# Mutations in a nanobody modelled against a stress-response A/B barrel protein

The starting design is a 114-residue nanobody (VHH) directed at a stress-response A/B barrel domain-containing protein from Litoribrevibacter.

Target sequence: MKKLMLILVMSCFGAGCANWPEASNQALNQTSVERAPKEEMKGRVQHVVLIWFKSDVSEQYIKKVTDETKQLTHIPGVITVNAGQAIPSDRPMVDDSFDLGVTMTFDSVADMKAYVNHPEHKAFLKRYIMGKVEKLSIFDFQ

Starting binder sequence: QVQLVETGGGLVQPGGSLRLSCTASGFISHHNFMTWYRQAPGKQRELVAVILLLNDVTNYTDSVRGRFTISRDNTKNMVYLQMNSLKPEDTAVYYCNVVGSSSWGQGTQVTVSS

A model of the two together, with the target as the first chain:
Amino acid sequence: MKKLMLILVMSCFGAGCANWPEASNQALNQTSVERAPKEEMKGRVQHVVLIWFKSDVSEQYIKKVTDETKQLTHIPGVITVNAGQAIPSDRPMVDDSFDLGVTMTFDSVADMKAYVNHPEHKAFLKRYIMGKVEKLSIFDFQ
Amino acid sequence: QVQLVETGGGLVQPGGSLRLSCTASGFISHHNFMTWYRQAPGKQRELVAVILLLNDVTNYTDSVRGRFTISRDNTKNMVYLQMNSLKPEDTAVYYCNVVGSSSWGQGTQVTVSS
């Protein structure tokens, strides 16, 4: 870099050889140009929730909660919501013991955290989930 | 397994207040729920209050709503139940628990009597 500056002055048969931007200091940064870091290339956030309700919770109530869970797609930052019951299986590795499965997608961990704290999500939890659950499992990945 | 110890019970007059504490030995995921239950003589154990540790959303059984407050101190691994305007029907052994745990502590007796 330093060498070409001196040579270019010799080949300039007019004045004004220093007219390119002094961006030869690090104004051209490599990271602004070609590709995102590997962490930015991760897929969308997948949020998976499996719920076992208390034994006194009816199937009719679980169906209602399933339908209401699908409405969480209206919360800002939620890309998709899918909800349903376990599919019975004879395969020993399949855990089909949960009552409600939920999957959600987000563009980022920050969007998922905003969802967690969103007033509509908190109202949903208070109305349908709090005090009704025997067990839950949550899996987040991207 | 998490071990849970309830403290703060006692004898109090109607209209009085008590603060129960639940100390956990071990890690509790912030994705979990902490609960207070109570059991009166001859009755089933019933839910009193619940808190989601992730975002502090709370709920209560109707008979205590507005009188009891569940709270937590994550730095001390503790959950509290503030009980105000106590009534004779609040007399019970009070237990805390973590959703999904089959282990129960000894509980703490609350007696509301004139």

Residues are numbered sequentially along each chain, without an antibody numbering scheme. All structures and effects on binding come from computation, not experiment.

The binder's CDR2 lies across the target's helical residues V116, K122 and K126 and the loop bearing M130. Binder residues F33, V50, L52, V57 and N59 gather around that methionine. CDR1 and CDR3 meet the target strand running from E134 to I138. In the framework, Y37 hydrogen-bonds to target K54, L47 touches target G131, and R65 sits near the like-charged target K126.

Each mutant is built on and compared with the reference, the best design up to that point.

## N59W and G100A

The N59W/G100A mutant is predicted to gain binding strength over the starting design. In CDR2, N59 touches target M130 and hydrogen-bonds to the K126 backbone. Tryptophan gives up that bond but covers both M130 and G131, where the absence of a side chain may suit a flat ring. In CDR3, A100 packs against target K135, although the backbone hydrogen bond from G100 to target E134 is not seen here.

Binder V57 also gains target L125 and K126, and binder R65 no longer lies close to K126. The mutations cannot be credited separately, and both enter the reference.

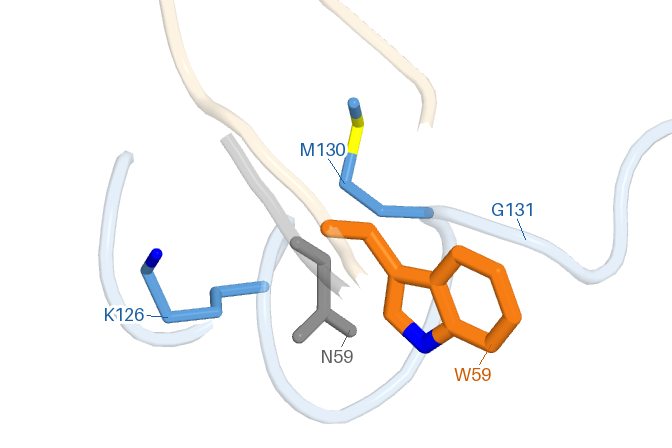
N59W beside target K126, M130 and G131, with the old side chain gray, the new one orange and target residues blue. Only one of the repeated predictions is pictured each time, with dashes for its possible hydrogen bonds; only those that persist from model to model count as bonds in the text.

## V50M and W59T

Given V50M and W59T, the binder is expected to bind far worse. Both CDR2 positions contact target M130 in the reference, and the mutant has no reliable pose. Threonine offers much less surface than tryptophan, and methionine may crowd the loop, but either explanation is conjecture. Neither mutation is kept.

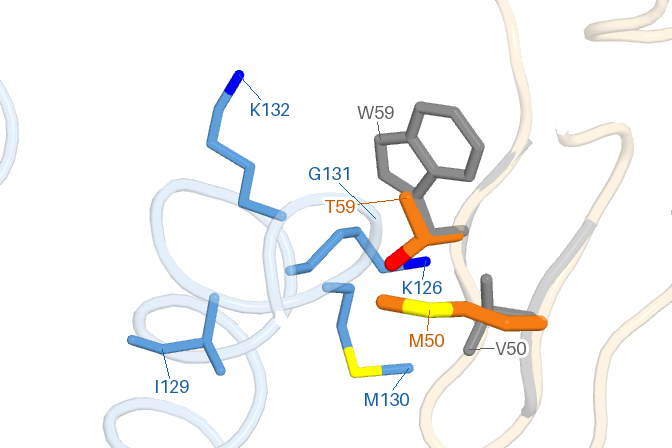
W59T and V50M laid onto the reference pose near target M130, G131 and K132.

## V50E

Relative to the reference, V50E is predicted to favor complex formation. Valine only packs against target M130, whereas glutamate keeps that contact and adds a hydrogen bond to the G131 backbone. Its methylene groups can lie along the methionine while its carboxylate reaches the main chain, which plausibly explains the gain. Binder N55 stops packing against target V116. V50E is carried forward.

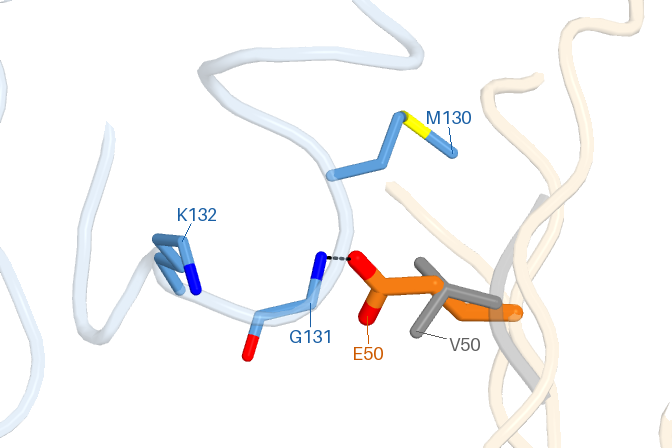
V50E beside target M130, G131 and K132.

## L52K and W59Y

With L52K and W59Y, the target is expected to find the binder a much looser partner. L52 and W59 both rest on target M130 in the reference, and the mutant cannot be placed with confidence. Lysine may bring charge into a nonpolar cluster, while tyrosine supplies a smaller ring. The pair is discarded.

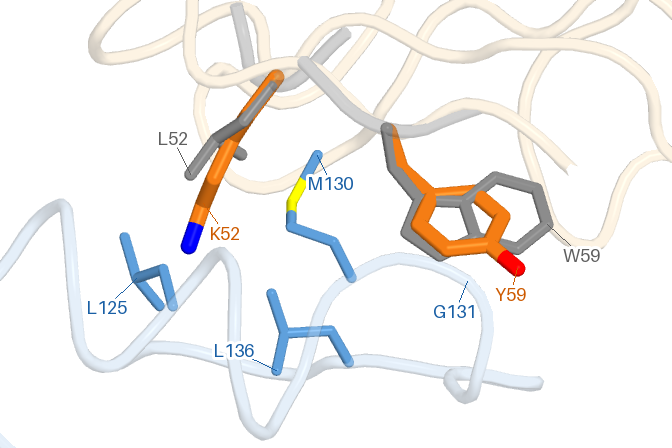
W59Y and L52K laid onto the reference pose near target L125, M130, G131 and L136.

## F33L and N55G

If F33L and N55G are made, the binder is predicted to bind far worse. F33 in CDR1 spans target M130, V133 and L136, but leucine reaches only V133. N55 in CDR2 hydrogen-bonds to the target V116 backbone and packs on K122, whereas glycine only grazes that region. New contacts from binder N32 and L52 apparently fail to compensate. Either shortened side chain could be responsible, and neither is retained.

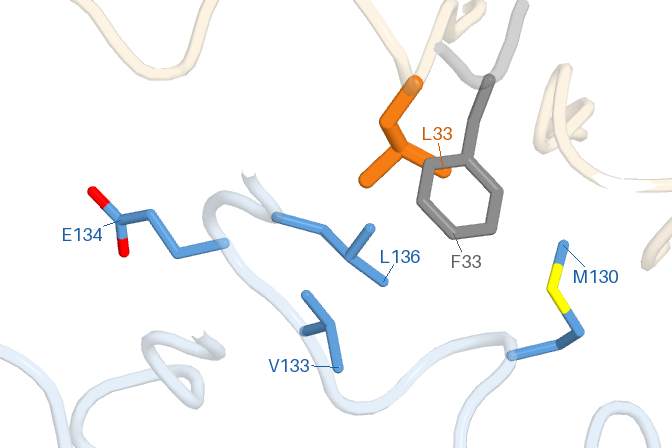
F33L beside target M130, V133, E134 and L136.

## H31Y and V99L

Together, H31Y and V99L have essentially no effect on predicted binding. In CDR1, tyrosine keeps the histidine's contact with target I138 and adds a hydrogen bond to D140. In CDR3, leucine extends the valine's contact with target V133 to E134 and K135, while binder F33 loses V133. The added contacts bring no net benefit, so the reference stands.

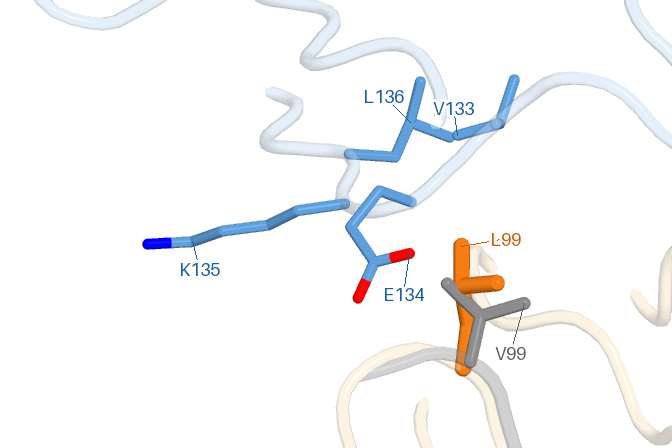
V99L along target V133, E134, K135 and L136.

## F33A and A100S

The F33A/A100S mutant loses a great deal of predicted strength against the reference. Alanine keeps none of the phenylalanine's contacts with target M130, V133 and L136. S100 still packs on target K135 and adds hydrogen bonds to the E134 and L136 backbones. Because position 100 gains interactions, the missing ring is the likelier cause, though it is not tested alone. Both mutations are dropped.

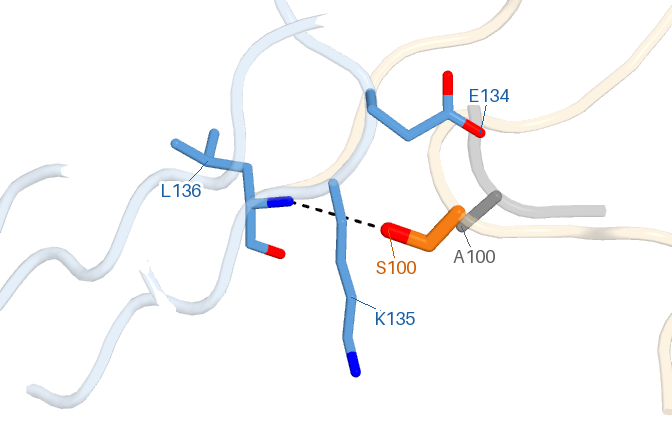
A100S beside target E134, K135 and L136.

## H31Y

Given H31Y alone, the binder is expected to bind about as before. Tyrosine again retains the contact with target I138 and hydrogen-bonds to D140, and binder N55 regains its packing on target V116. A bond at the rim of an interface may do little more than replace one to water. The reference keeps H31.

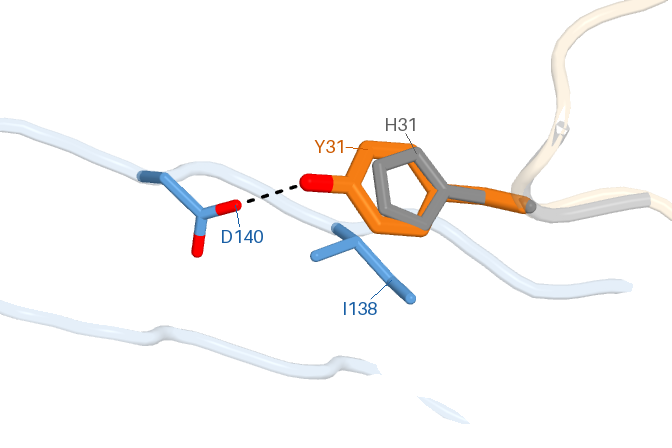
H31Y beside target I138 and D140.

## L52H

Relative to the reference, L52H is predicted to strongly disfavor complex formation. Leucine packs against target M130, and histidine yields no dependable pose. This single mutation isolates position 52 as sensitive. As with lysine earlier, a polar side chain probably fits poorly beside the methionine, and L52 stays.

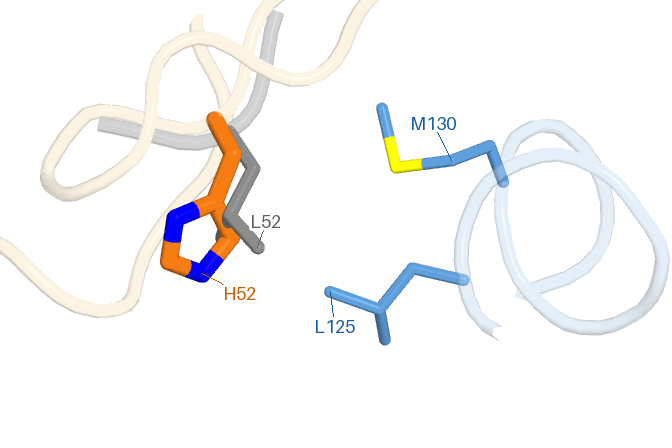
L52H laid onto the reference pose near target L125 and M130.

## E50L and N55D

With E50L and N55D, the target is expected to find the binder a far weaker partner. No convincing complex emerges. Leucine cannot reproduce the E50 side-chain bond to target G131. Aspartate, normally ionized, lacks the amide donor that N55 can offer to the backbone carbonyl of target V116. Either loss could matter, and the pair is rejected.

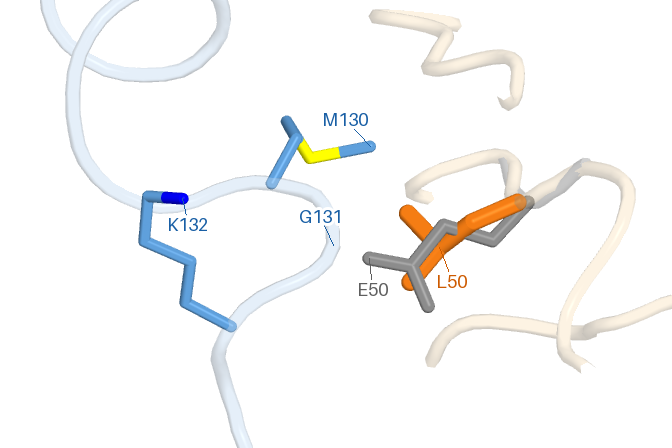
E50L laid onto the reference pose near target M130, G131 and K132.

## V57Q and T58W

If V57Q and T58W are made, the modelled binding is far worse. In the reference, V57 nestles among target K122, L125, K126 and M130, and the T58 backbone hydrogen-bonds to K126. The mutant's placement is uncertain. Two larger side chains may prevent this part of CDR2 from approaching the helix closely. Neither is adopted.

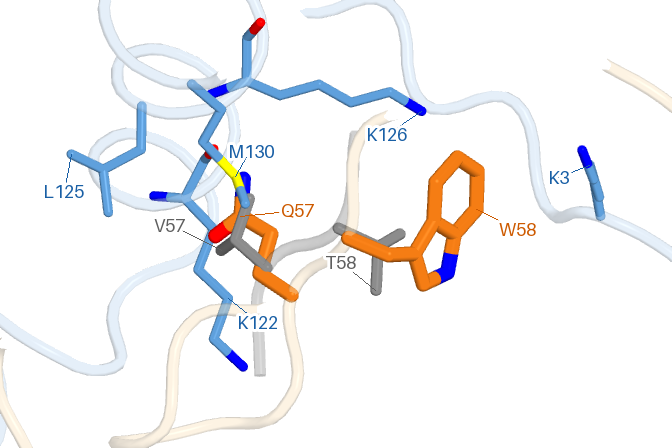
V57Q and T58W near target K122, L125, K126 and M130.

## N55Q and A100T

N55Q with A100T sharply weakens predicted binding. Glutamine touches target V116 and K122 but loses the asparagine's hydrogen bond to the V116 backbone, perhaps because its amide sits one carbon farther out. Threonine loses the alanine's contact with target K135 and only brushes L136, although binder V99 now reaches K135. The two effects cannot be separated, and the reference is unchanged.

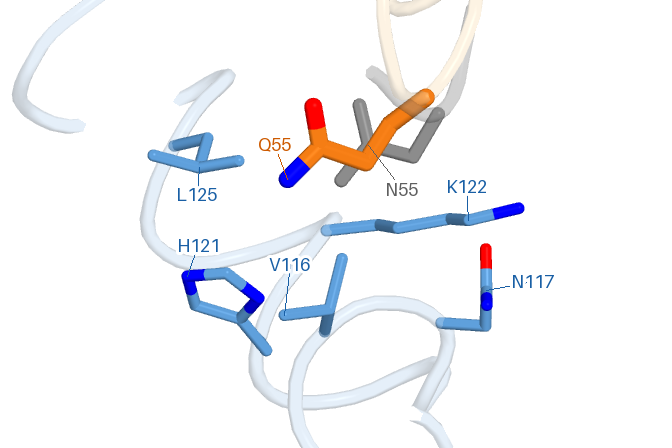
N55Q beside target V116, N117, H121, K122 and L125.

## E50V and W59N

The E50V/W59N mutant is computed to lose much of the reference's strength. Both restored starting residues still touch target M130, but the E50 hydrogen bond and the W59 packing at target G131 disappear. This suggests that engaging G131 adds something that contact with M130 alone does not. E50 and W59 are retained.

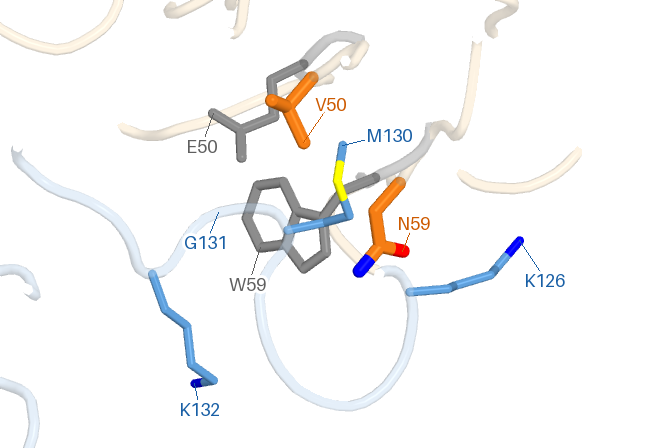
W59N and E50V beside target K126, M130, G131 and K132.

## T58A and A100V

Given T58A and A100V, the binder is predicted to bind worse. A58 makes only glancing contact with target K126 and M130, and the backbone bond to K126 is lost. Alanine has the same backbone groups as threonine, so a local shift is a plausible cause. V100 touches target K135 as alanine does, with no new partner for its added bulk. The pair is set aside.

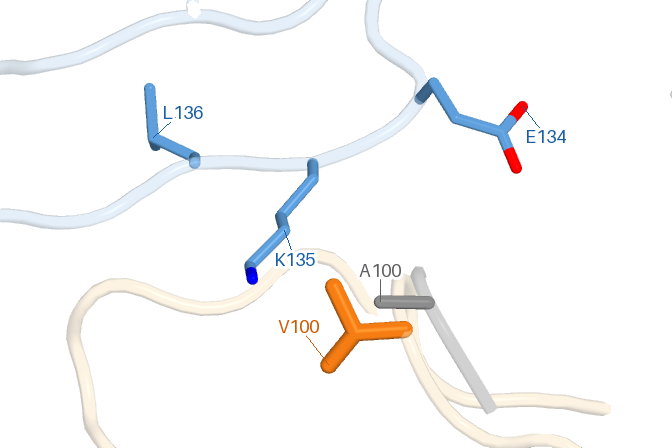
A100V beside target E134, K135 and L136.

## S29A and H31Y

Relative to the reference, S29A with H31Y is predicted to favor complex formation. Neither serine nor alanine at CDR1 position 29 contacts the target consistently. Where histidine touches only target I138, Y31 now lies along L136, S137 and I138, without its earlier bond to D140.

Since H31Y alone makes little difference, S29A appears to contribute, possibly by letting CDR1 lay the ring along the strand. S29A is not tested alone, so its independent effect is unknown. Both mutations enter the reference.

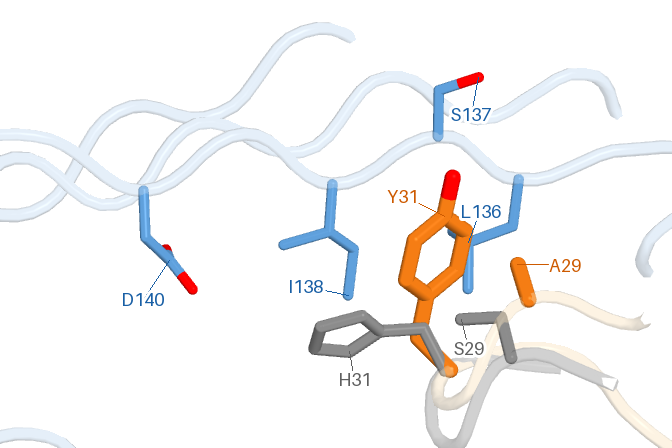
H31Y and S29A near target L136, S137, I138 and D140.

## Y31H and E50V

With Y31H and E50V, the target is expected to find the binder a much looser partner. Histidine retreats to target I138 alone, and valine keeps M130 but forfeits the bond to G131. Each reversion removes contacts associated with an earlier gain, and neither is kept.

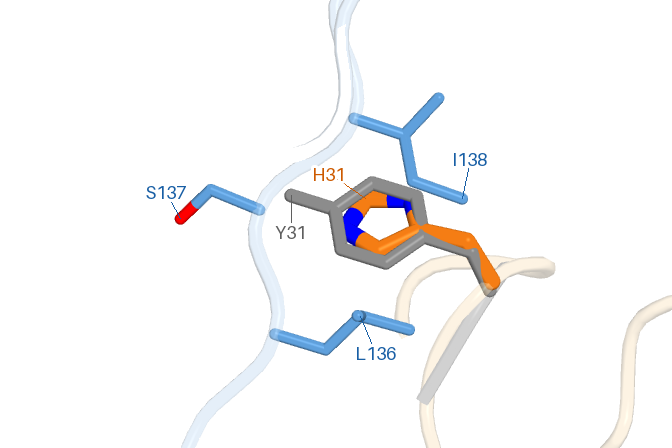
Y31H beside target L136, S137 and I138.

## The final design

The best design carries S29A, H31Y, V50E, N59W and G100A. It is predicted to bind far better than the starting design, with a confidently modelled interface in which A100 also makes the backbone hydrogen bond to target E134.

Final binder sequence: QVQLVETGGGLVQPGGSLRLSCTASGFIAHYNFMTWYRQAPGKQRELVAEILLLNDVTWYTDSVRGRFTISRDNTKNMVYLQMNSLKPEDTAVYYCNVVASSSWGQGTQVTVSS

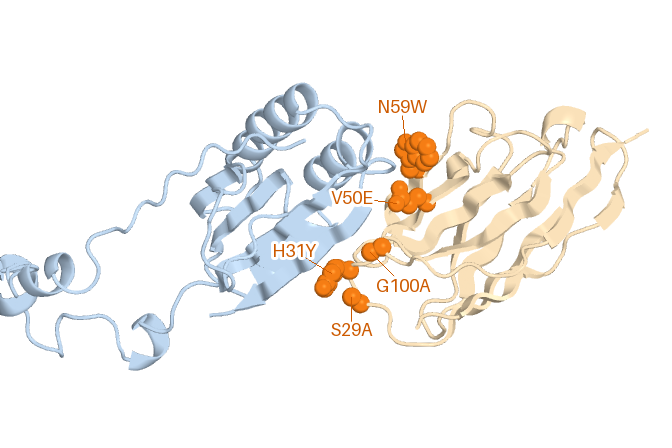
The final complex, with the target pale blue, the binder pale orange and side chains that differ from the start as orange spheres.

## What the target wants from a binder

The predictions favor a close enclosure of target M130 by binder F33, L52, V57 and W59: large aromatics at 33 and 59 and aliphatic side chains at 52 and 57. They also favor side chains that reach the target's main chain, notably E50 at G131 and N55 at V116, with T58 preserving a backbone bond to K126. Along the target strand, they favor Y31 paired with A29, and a small residue such as alanine at 100.

The clearest change to avoid is a polar replacement for L52. The predictions also disfavor smaller residues at 33 or 59, replacement of E50 or N55, added bulk at 57 and 58, and branched residues at 100, although that evidence comes largely from paired mutations. An extra hydrogen bond at the rim, such as the one to target D140, brings no predicted gain by itself.